Side-chain recognition between a nanobody and an XRE family transcriptional regulator

The target, an XRE family transcriptional regulator from Enterobacterales, possibly a single domain of it: MLKSSEVKLAKIIADLAIFLEFTSEELLDPDAAVEAMEQVAAELQLLDDEERSNLANIFIDLSNEYEGDKSEYVRDLPESLGLI

The starting binder, a nanobody of 125 residues: QVQLQESGGGLVQAGGSLRLSCAASGRASRAYIMGWFRKAPGKEREFVAAITKTRGITYYADSVKGRFAFSRDNAKNTVYLQMNSLKPEDTAVYYCVAGLRFSRVRSNEEVYDYWGQGTQVTVSS

A model of the two together, with the target as the first chain:
Amino acid sequence: MLKSSEVKLAKIIADLAIFLEFTSEELLDPDAAVEAMEQVAAELQLLDDEERSNLANIFIDLSNEYEGDKSEYVRDLPESLGLI
Amino acid sequence: QVQLQESGGGLVQAGGSLRLSCAASGRASRAYIMGWFRKAPGKEREFVAAITKTRGITYYADSVKGRFAFSRDNAKNTVYLQMNSLKPEDTAVYYCVAGLRFSRVRSNEEVYDYWGQGTQVTVSS
């Protein structure tokens, strides 16, 4: 049973990740954006196996709340964040 | 099983063009980043180019910048390396690579989880 706060925090991470990925190169350096995501991934990888699996499942479920490329991006976050 | 399949290599005269393709399957098709490395006889394997999945942001080694163009067709899980103005020094086995995780260190082989078998590109003078 996942806590409501975990789902809310995962959604915040997903929304910030989307901002970093989809903001134009003119406004945000792509290398700076990826560096930020590397730092997020490093912290999330400190979670134990059960916690990482739970978070991965939350991102997959959350992907259904987005459309198109954003939905696919969120669905891929467990892999790109190194959770699975 | 094979997760990256290269094609398009061959023999071409200097100044000519070739287009390499790499089809991804399985986990490699979900990779955050794909790229190409090359290995010439007597040289260490070197980074050539990389492309990100979502935005298609491209990165090139200085030696190929302006001559090579990397593109991605996500619907086909395939990436393409258009190689123009080829030189004898471009002769190498070209390896398609895929990395699952976010990384700024795109030129390091350690970032890439999957490697193709390689395709030979030979540029004659």

The site is mostly helical and strongly acidic. Target carboxylates, including Glu21, Asp31, Glu35, Glu38, Glu72, Asp76 and Glu79, lie among nonpolar and aromatic residues such as Phe22, Val34, Met37, Tyr73, Leu77 and Leu81. The starting nanobody engages it with all three binding loops, CDR1, CDR2 and CDR3. Residues are numbered sequentially along each chain, without an antibody numbering scheme.

Every structure here is a computer model, and every effect on binding is predicted from those models rather than measured. Each design makes one mutation in the current lead and is compared with it.

1. Arg104Lys, in CDR3, raises predicted affinity. The arginine lies against target Val34, Glu35 and Glu38, forming a salt bridge to Glu35 and a hydrogen bond from its backbone to Glu38. Lysine keeps both bonds and trades packing against Glu38 for Asp31, while binder Tyr32 and Phe102 gain contact with target Val34. The slimmer cation may let the loops settle closer. This design becomes the current lead.

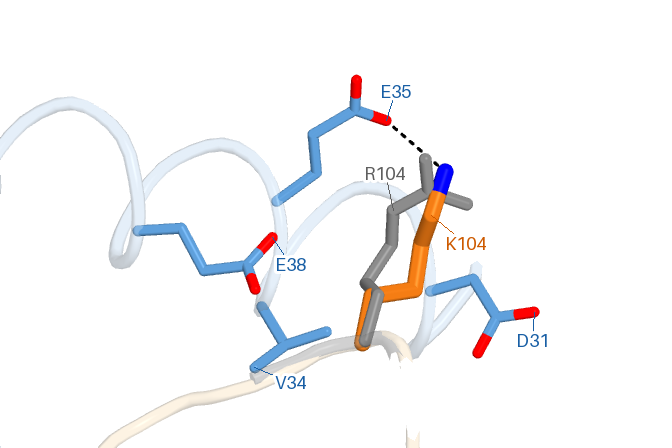
Arg104Lys, with the old side chain in gray, the new in orange, and target Asp31, Val34, Glu35 and Glu38 in blue. In every panel, a dashed line is a polar contact in that particular model; some don't hold up in repeat predictions, and the text doesn't count them.

2. With Ser103Gly, also in CDR3, predicted affinity falls sharply. Serine and glycine alike only graze target Val34 and Glu38. Binder Phe102 loses contact with target Val34, and binder Lys53 gains a salt bridge to target Asp76. These shifts hardly explain so large a drop; glycine may make the loop too flexible.

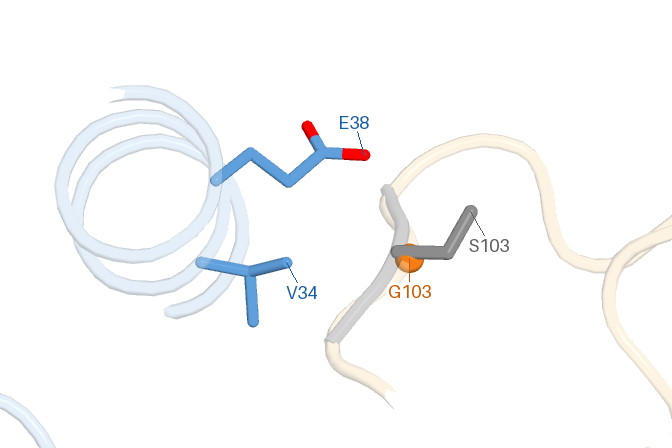
Ser103Gly beside target Val34 and Glu38.

3. Phe102Met, in CDR3, comes out far behind in the prediction. The phenylalanine sits among target Val34, Met37, Tyr73, Leu77, Ser80 and Leu81, and its backbone hydrogen-bonds to that of Ser80. Methionine retains the bond but loses Val34 and both leucines. A flexible chain, although nonpolar, apparently fills this pocket less well than a flat ring.

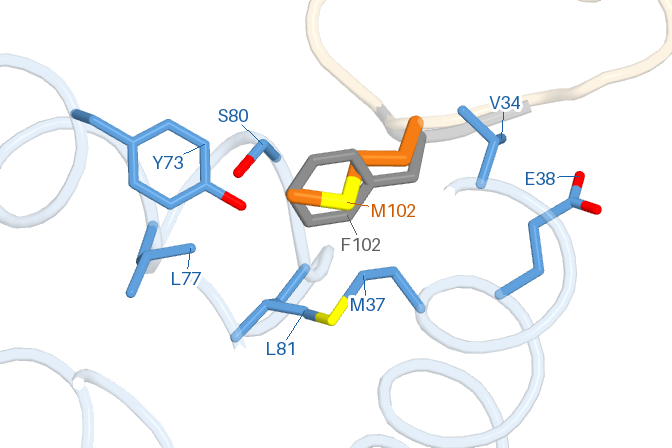
Phe102Met among target Met37, Tyr73, Leu77, Ser80 and Leu81.

4. Phe102Tyr gives a much poorer predicted binder. Tyrosine keeps most of the ring's contacts and adds hydrogen bonds to target Glu21 and Tyr73. However, it loses target Leu77, and binder Tyr32 and Lys104 lose target Val34. Accommodating the hydroxyl probably shifts the ring, at a cost the new bonds do not repay.

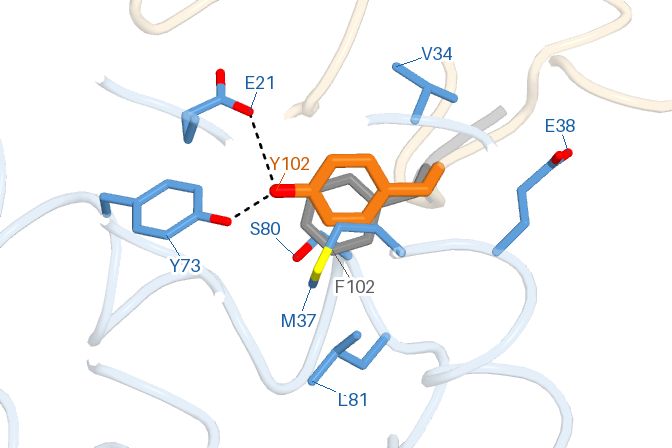
Phe102Tyr with target Glu21, Met37, Tyr73, Ser80 and Leu81.

5. Tyr59Leu, in CDR2, lowers predicted affinity. The tyrosine brushes target Pro30 and Asp31, whereas leucine makes no lasting contact. Elsewhere, binder Tyr32 and Lys53 gain polar partners, and Phe102 loses target Val34. With such mixed changes the cause is uncertain, but the longer, polar side chain may suit this edge of the site.

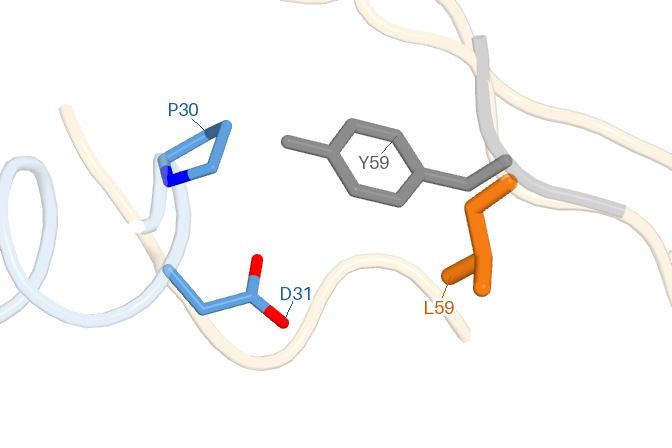
Tyr59Leu near target Pro30 and Asp31.

6. Thr54Tyr, in CDR2, comes out ahead in the prediction. Threonine touches only target Glu21 and Phe22. Tyrosine keeps these, extends to Glu72 and Tyr73, and hydrogen-bonds to Asp76. Binder Tyr32 also bonds to target Glu21, and Lys53 pairs with target Asp76, although Phe102 and Lys104 lose target Val34. A ring with a polar tip seems well matched to this aromatic and acidic surface. The mutation joins Lys104 in the current lead.

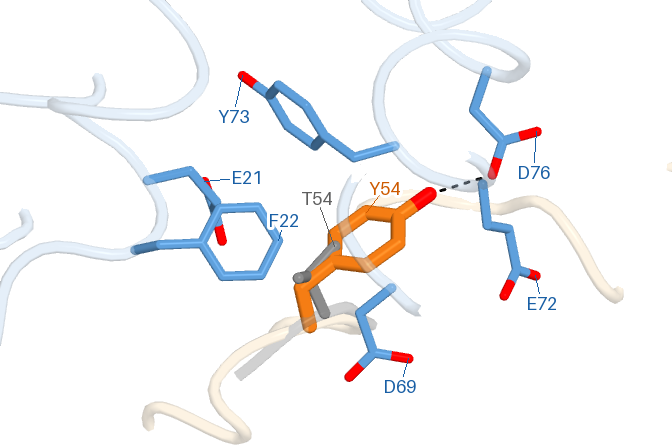
Thr54Tyr with target Glu21, Phe22, Glu72, Tyr73 and Asp76.

7. Predicted affinity falls steeply with Tyr54Arg. Arginine forms salt bridges to target Glu72 and Asp76 but gives up the tyrosine's contact with Phe22. Binder Lys53 loses its own bridge to Glu72, and binder Tyr32 disengages from target Glu21. The new charge may compete with its neighbor for carboxylates while failing to replace the aromatic packing.

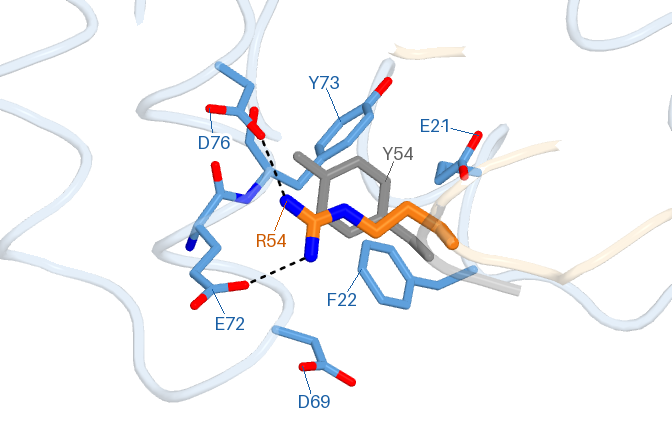
Tyr54Arg with target Phe22, Glu72, Tyr73 and Asp76.

8. Ile33Asn, in CDR1, yields a better predicted binder. Neither residue makes sustained contact with the target, so the effect is presumably indirect. Binder Arg30 now rests against target Glu79, Tyr54 lies against target Asp76, and Tyr59 hydrogen-bonds to target Asp31. Asparagine may adjust how the loops sit together. The current lead now carries Asn33, Tyr54 and Lys104.

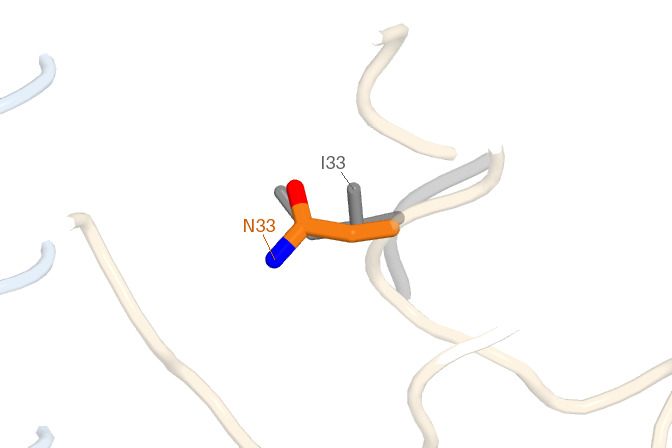
Ile33Asn, with no target residue close enough to be drawn.

9. Arg101Asp, in CDR3, falls behind in the prediction. Arginine leans on target Gly82, while aspartate only skims Glu79, Ser80 and Gly82. No salt bridge is broken, but the packing weakens, and a negative charge is probably unwelcome beside this acidic surface.

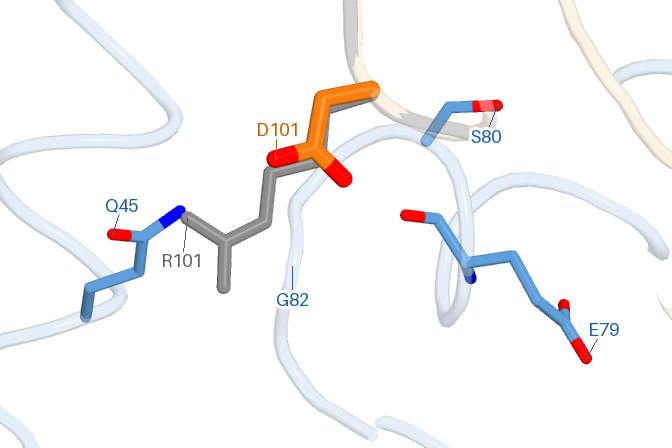
Arg101Asp near target Glu79, Ser80 and Gly82.

10. Tyr54Leu is a poorer predicted binder than the current lead. Leucine keeps target Glu72 and Tyr73 and picks up Asp69, but it loses Glu21, Phe22 and the hydrogen bond to Asp76. Binder Arg27 gains a salt bridge to target Glu79. Even so, an aliphatic side chain seems unable to span the patch as tyrosine does.

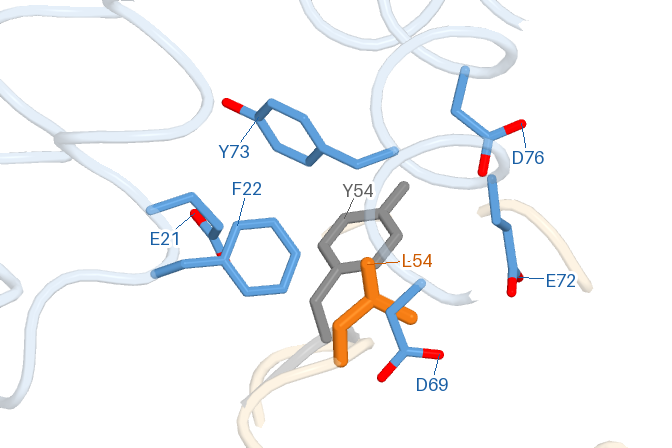
Tyr54Leu with target Glu21, Phe22, Asp69, Glu72, Tyr73 and Asp76.

11. Phe102Trp brings a large fall in predicted affinity. Tryptophan touches everything the phenylalanine does in the current lead and adds target Val34. Yet the backbone hydrogen bond to target Ser80 disappears, and binder Tyr54 no longer lies against target Asp76. The larger ring probably fits only by displacing the loop's main chain.

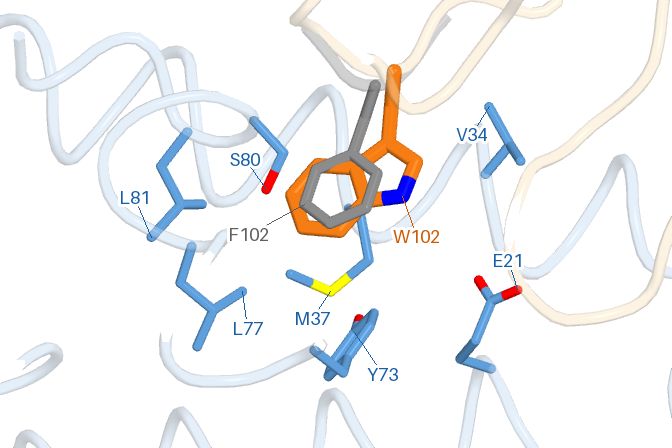
Phe102Trp among target Val34, Met37, Tyr73, Leu77, Ser80 and Leu81.

12. With Ser103Leu, the design comes out behind in the prediction. Leucine rests against target Glu38, which serine merely grazes, and no contact is lost elsewhere. The contacts do not explain the decline, though covering a carboxylate with hydrocarbon may be costly. Both removing and enlarging this side chain are disfavored.

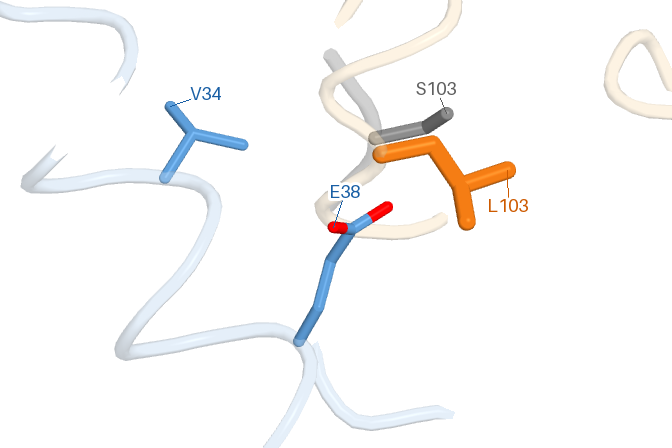
Ser103Leu beside target Val34 and Glu38.

13. Predicted affinity falls with Tyr54Ile. Isoleucine contacts target Phe22, Asp69, Glu72 and Tyr73 but loses Glu21 and Asp76, with binder Arg55 now lying against Glu21. Retaining Phe22 is evidently not enough. Among the residues tried here, only tyrosine combines that contact with a bond to Asp76, which may explain its advantage.

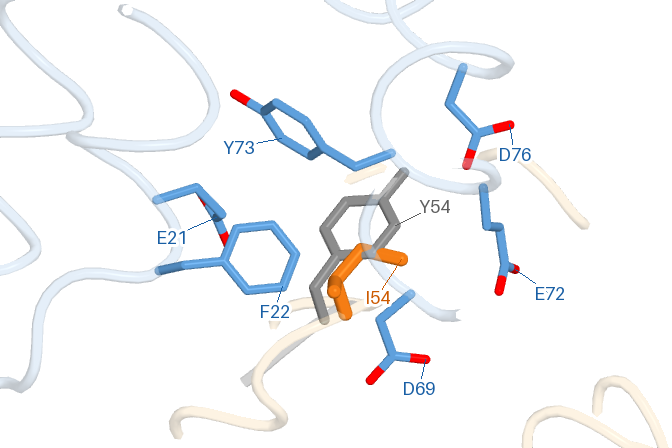
Tyr54Ile with target Phe22, Asp69, Glu72, Tyr73 and Asp76.

14. Ile57Val, in CDR2, leaves predicted affinity essentially unchanged. Both side chains sit against target Pro30, and valine also touches Glu25. Either branched, nonpolar residue appears adequate for covering the proline ring. The current lead keeps isoleucine.

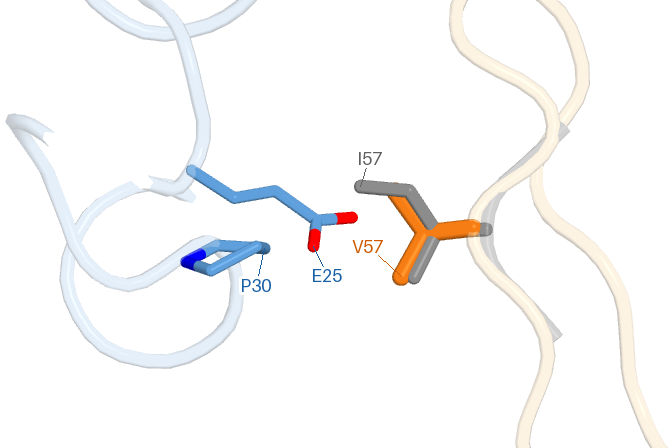
Ile57Val beside target Glu25 and Pro30.

15. Lys53Tyr, in CDR2, makes a poorer predicted binder. Lysine forms salt bridges to target Glu72 and Asp76, whereas tyrosine finds no stable partner. Binder Arg30 takes up Glu72, and Arg27 trades the backbone of target Ile84 for Glu79. This rearrangement apparently cannot replace a cation placed between the carboxylates.

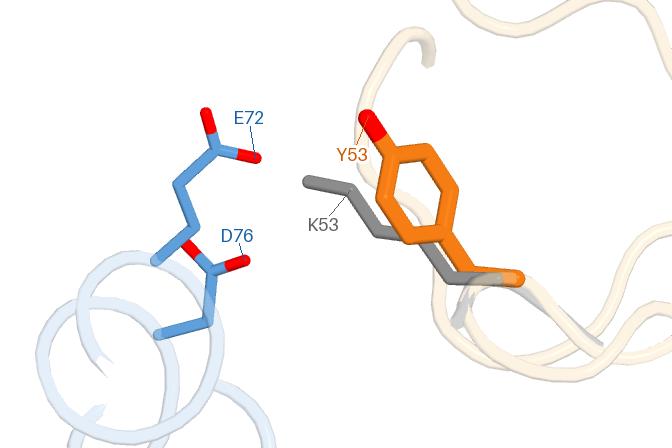
Lys53Tyr near target Glu72 and Asp76.

16. Phe102Gln lowers predicted affinity. Glutamine keeps the backbone bond to target Ser80 and the contact with Met37, and adds hydrogen bonds to Tyr73 and Ser80, but it loses Leu77 and Leu81. Binder Ser103 gains a hydrogen bond to target Glu38. The added bonds may soften the loss of nonpolar packing, although new bonds did not rescue tyrosine at this position.

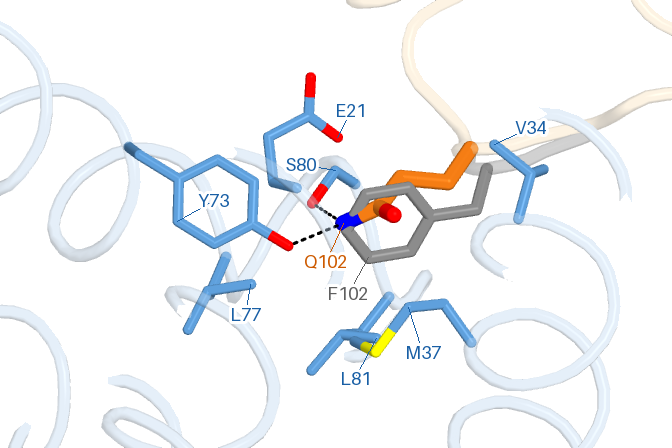
Phe102Gln among target Met37, Tyr73, Leu77, Ser80 and Leu81.

17. Phe102Gly lands far behind in the prediction. Glycine only brushes target Val34 and Glu38, and both the pocket contacts and the backbone bond to Ser80 vanish. Binder Tyr32, Tyr54 and Tyr59 also lose contacts, suggesting that the phenyl ring helps seat the other loops as well as its own.

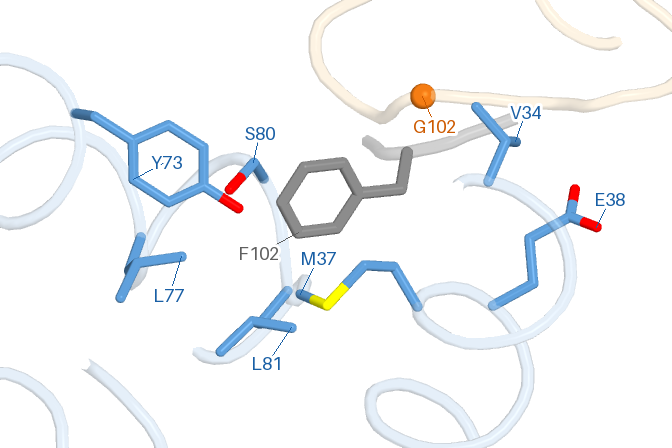
Phe102Gly with target Val34, Met37, Glu38, Tyr73, Leu77 and Ser80.

18. With Tyr32Lys, in CDR1, predicted affinity drops a long way. Tyrosine hydrogen-bonds to target Glu21 and lies against Glu21 and Val34. Lysine turns instead to Tyr73 and Ser80, forming no salt bridge despite the acidic surroundings, and contacts shift at binder Arg27, Arg30 and Tyr54. Positive charge seems a poor substitute for the ring and its hydroxyl.

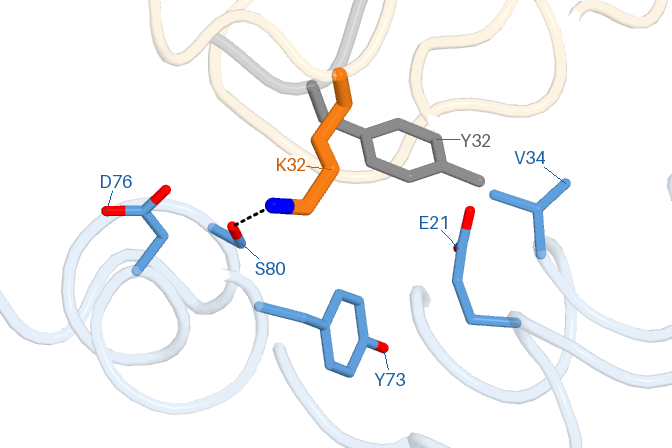
Tyr32Lys with target Glu21, Val34, Tyr73 and Ser80.

19. Phe102Asp is a far poorer predicted binder. Aspartate touches target Val34 but loses the phenylalanine's pocket contacts and the backbone bond to Ser80. It also brings its carboxylate near that of target Glu21, so repulsion probably compounds the loss of packing.

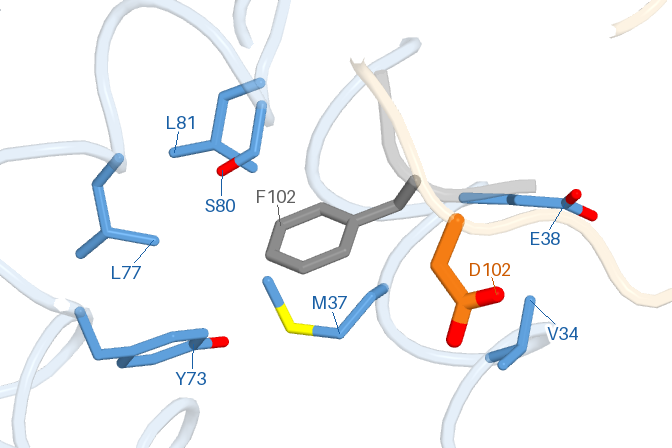
Phe102Asp with target Val34, Met37, Tyr73, Leu77, Ser80 and Leu81.

The best design overall is the eighth, which combines Arg104Lys, Thr54Tyr and Ile33Asn. It comes out far ahead of the starting nanobody in the prediction, and its interface is modelled with confidence, although real binding remains untested.

Its sequence is: QVQLQESGGGLVQAGGSLRLSCAASGRASRAYNMGWFRKAPGKEREFVAAITKYRGITYYADSVKGRFAFSRDNAKNTVYLQMNSLKPEDTAVYYCVAGLRFSKVRSNEEVYDYWGQGTQVTVSS

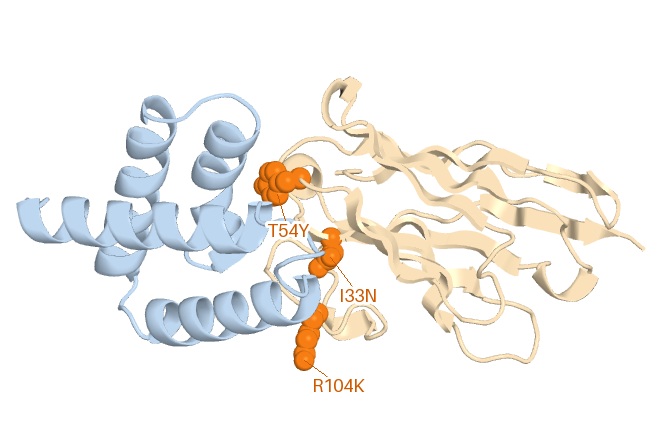
The final complex, with the target in pale blue, the binder in pale orange, and side chains that differ from the start as orange spheres.

The predictions favor a binder with well-fitted aromatic residues surrounded by cations. Phenylalanine at binder position 102 occupies the pocket formed by target Met37, Tyr73, Leu77 and Leu81 while bonding to the backbone of Ser80, and every replacement tried does worse. Tyrosine is preferred at binder positions 54 and 32, where it combines packing with hydrogen bonds to target Asp76 and Glu21, respectively.

Around these rings, the models favor lysine at binder position 53 for target Glu72 and Asp76, lysine at 104 for target Glu35, and arginine over aspartate at 101. Binder Arg30 and Arg106 add salt bridges, and Arg27 and Arg55 bond to the target's backbone, but none of these is tested by mutation. The binder also does best with serine at 103, tyrosine at 59 and asparagine at 33, while position 57 accepts isoleucine or valine.

The predictions argue against aspartate at binder positions 101 and 102, against glycine at 102 or 103, and against replacing Tyr32 or Tyr54 with a cation simply because the target is acidic. Extra hydrogen bonds or salt bridges do not appear to pay when they cost the fit of an aromatic side chain.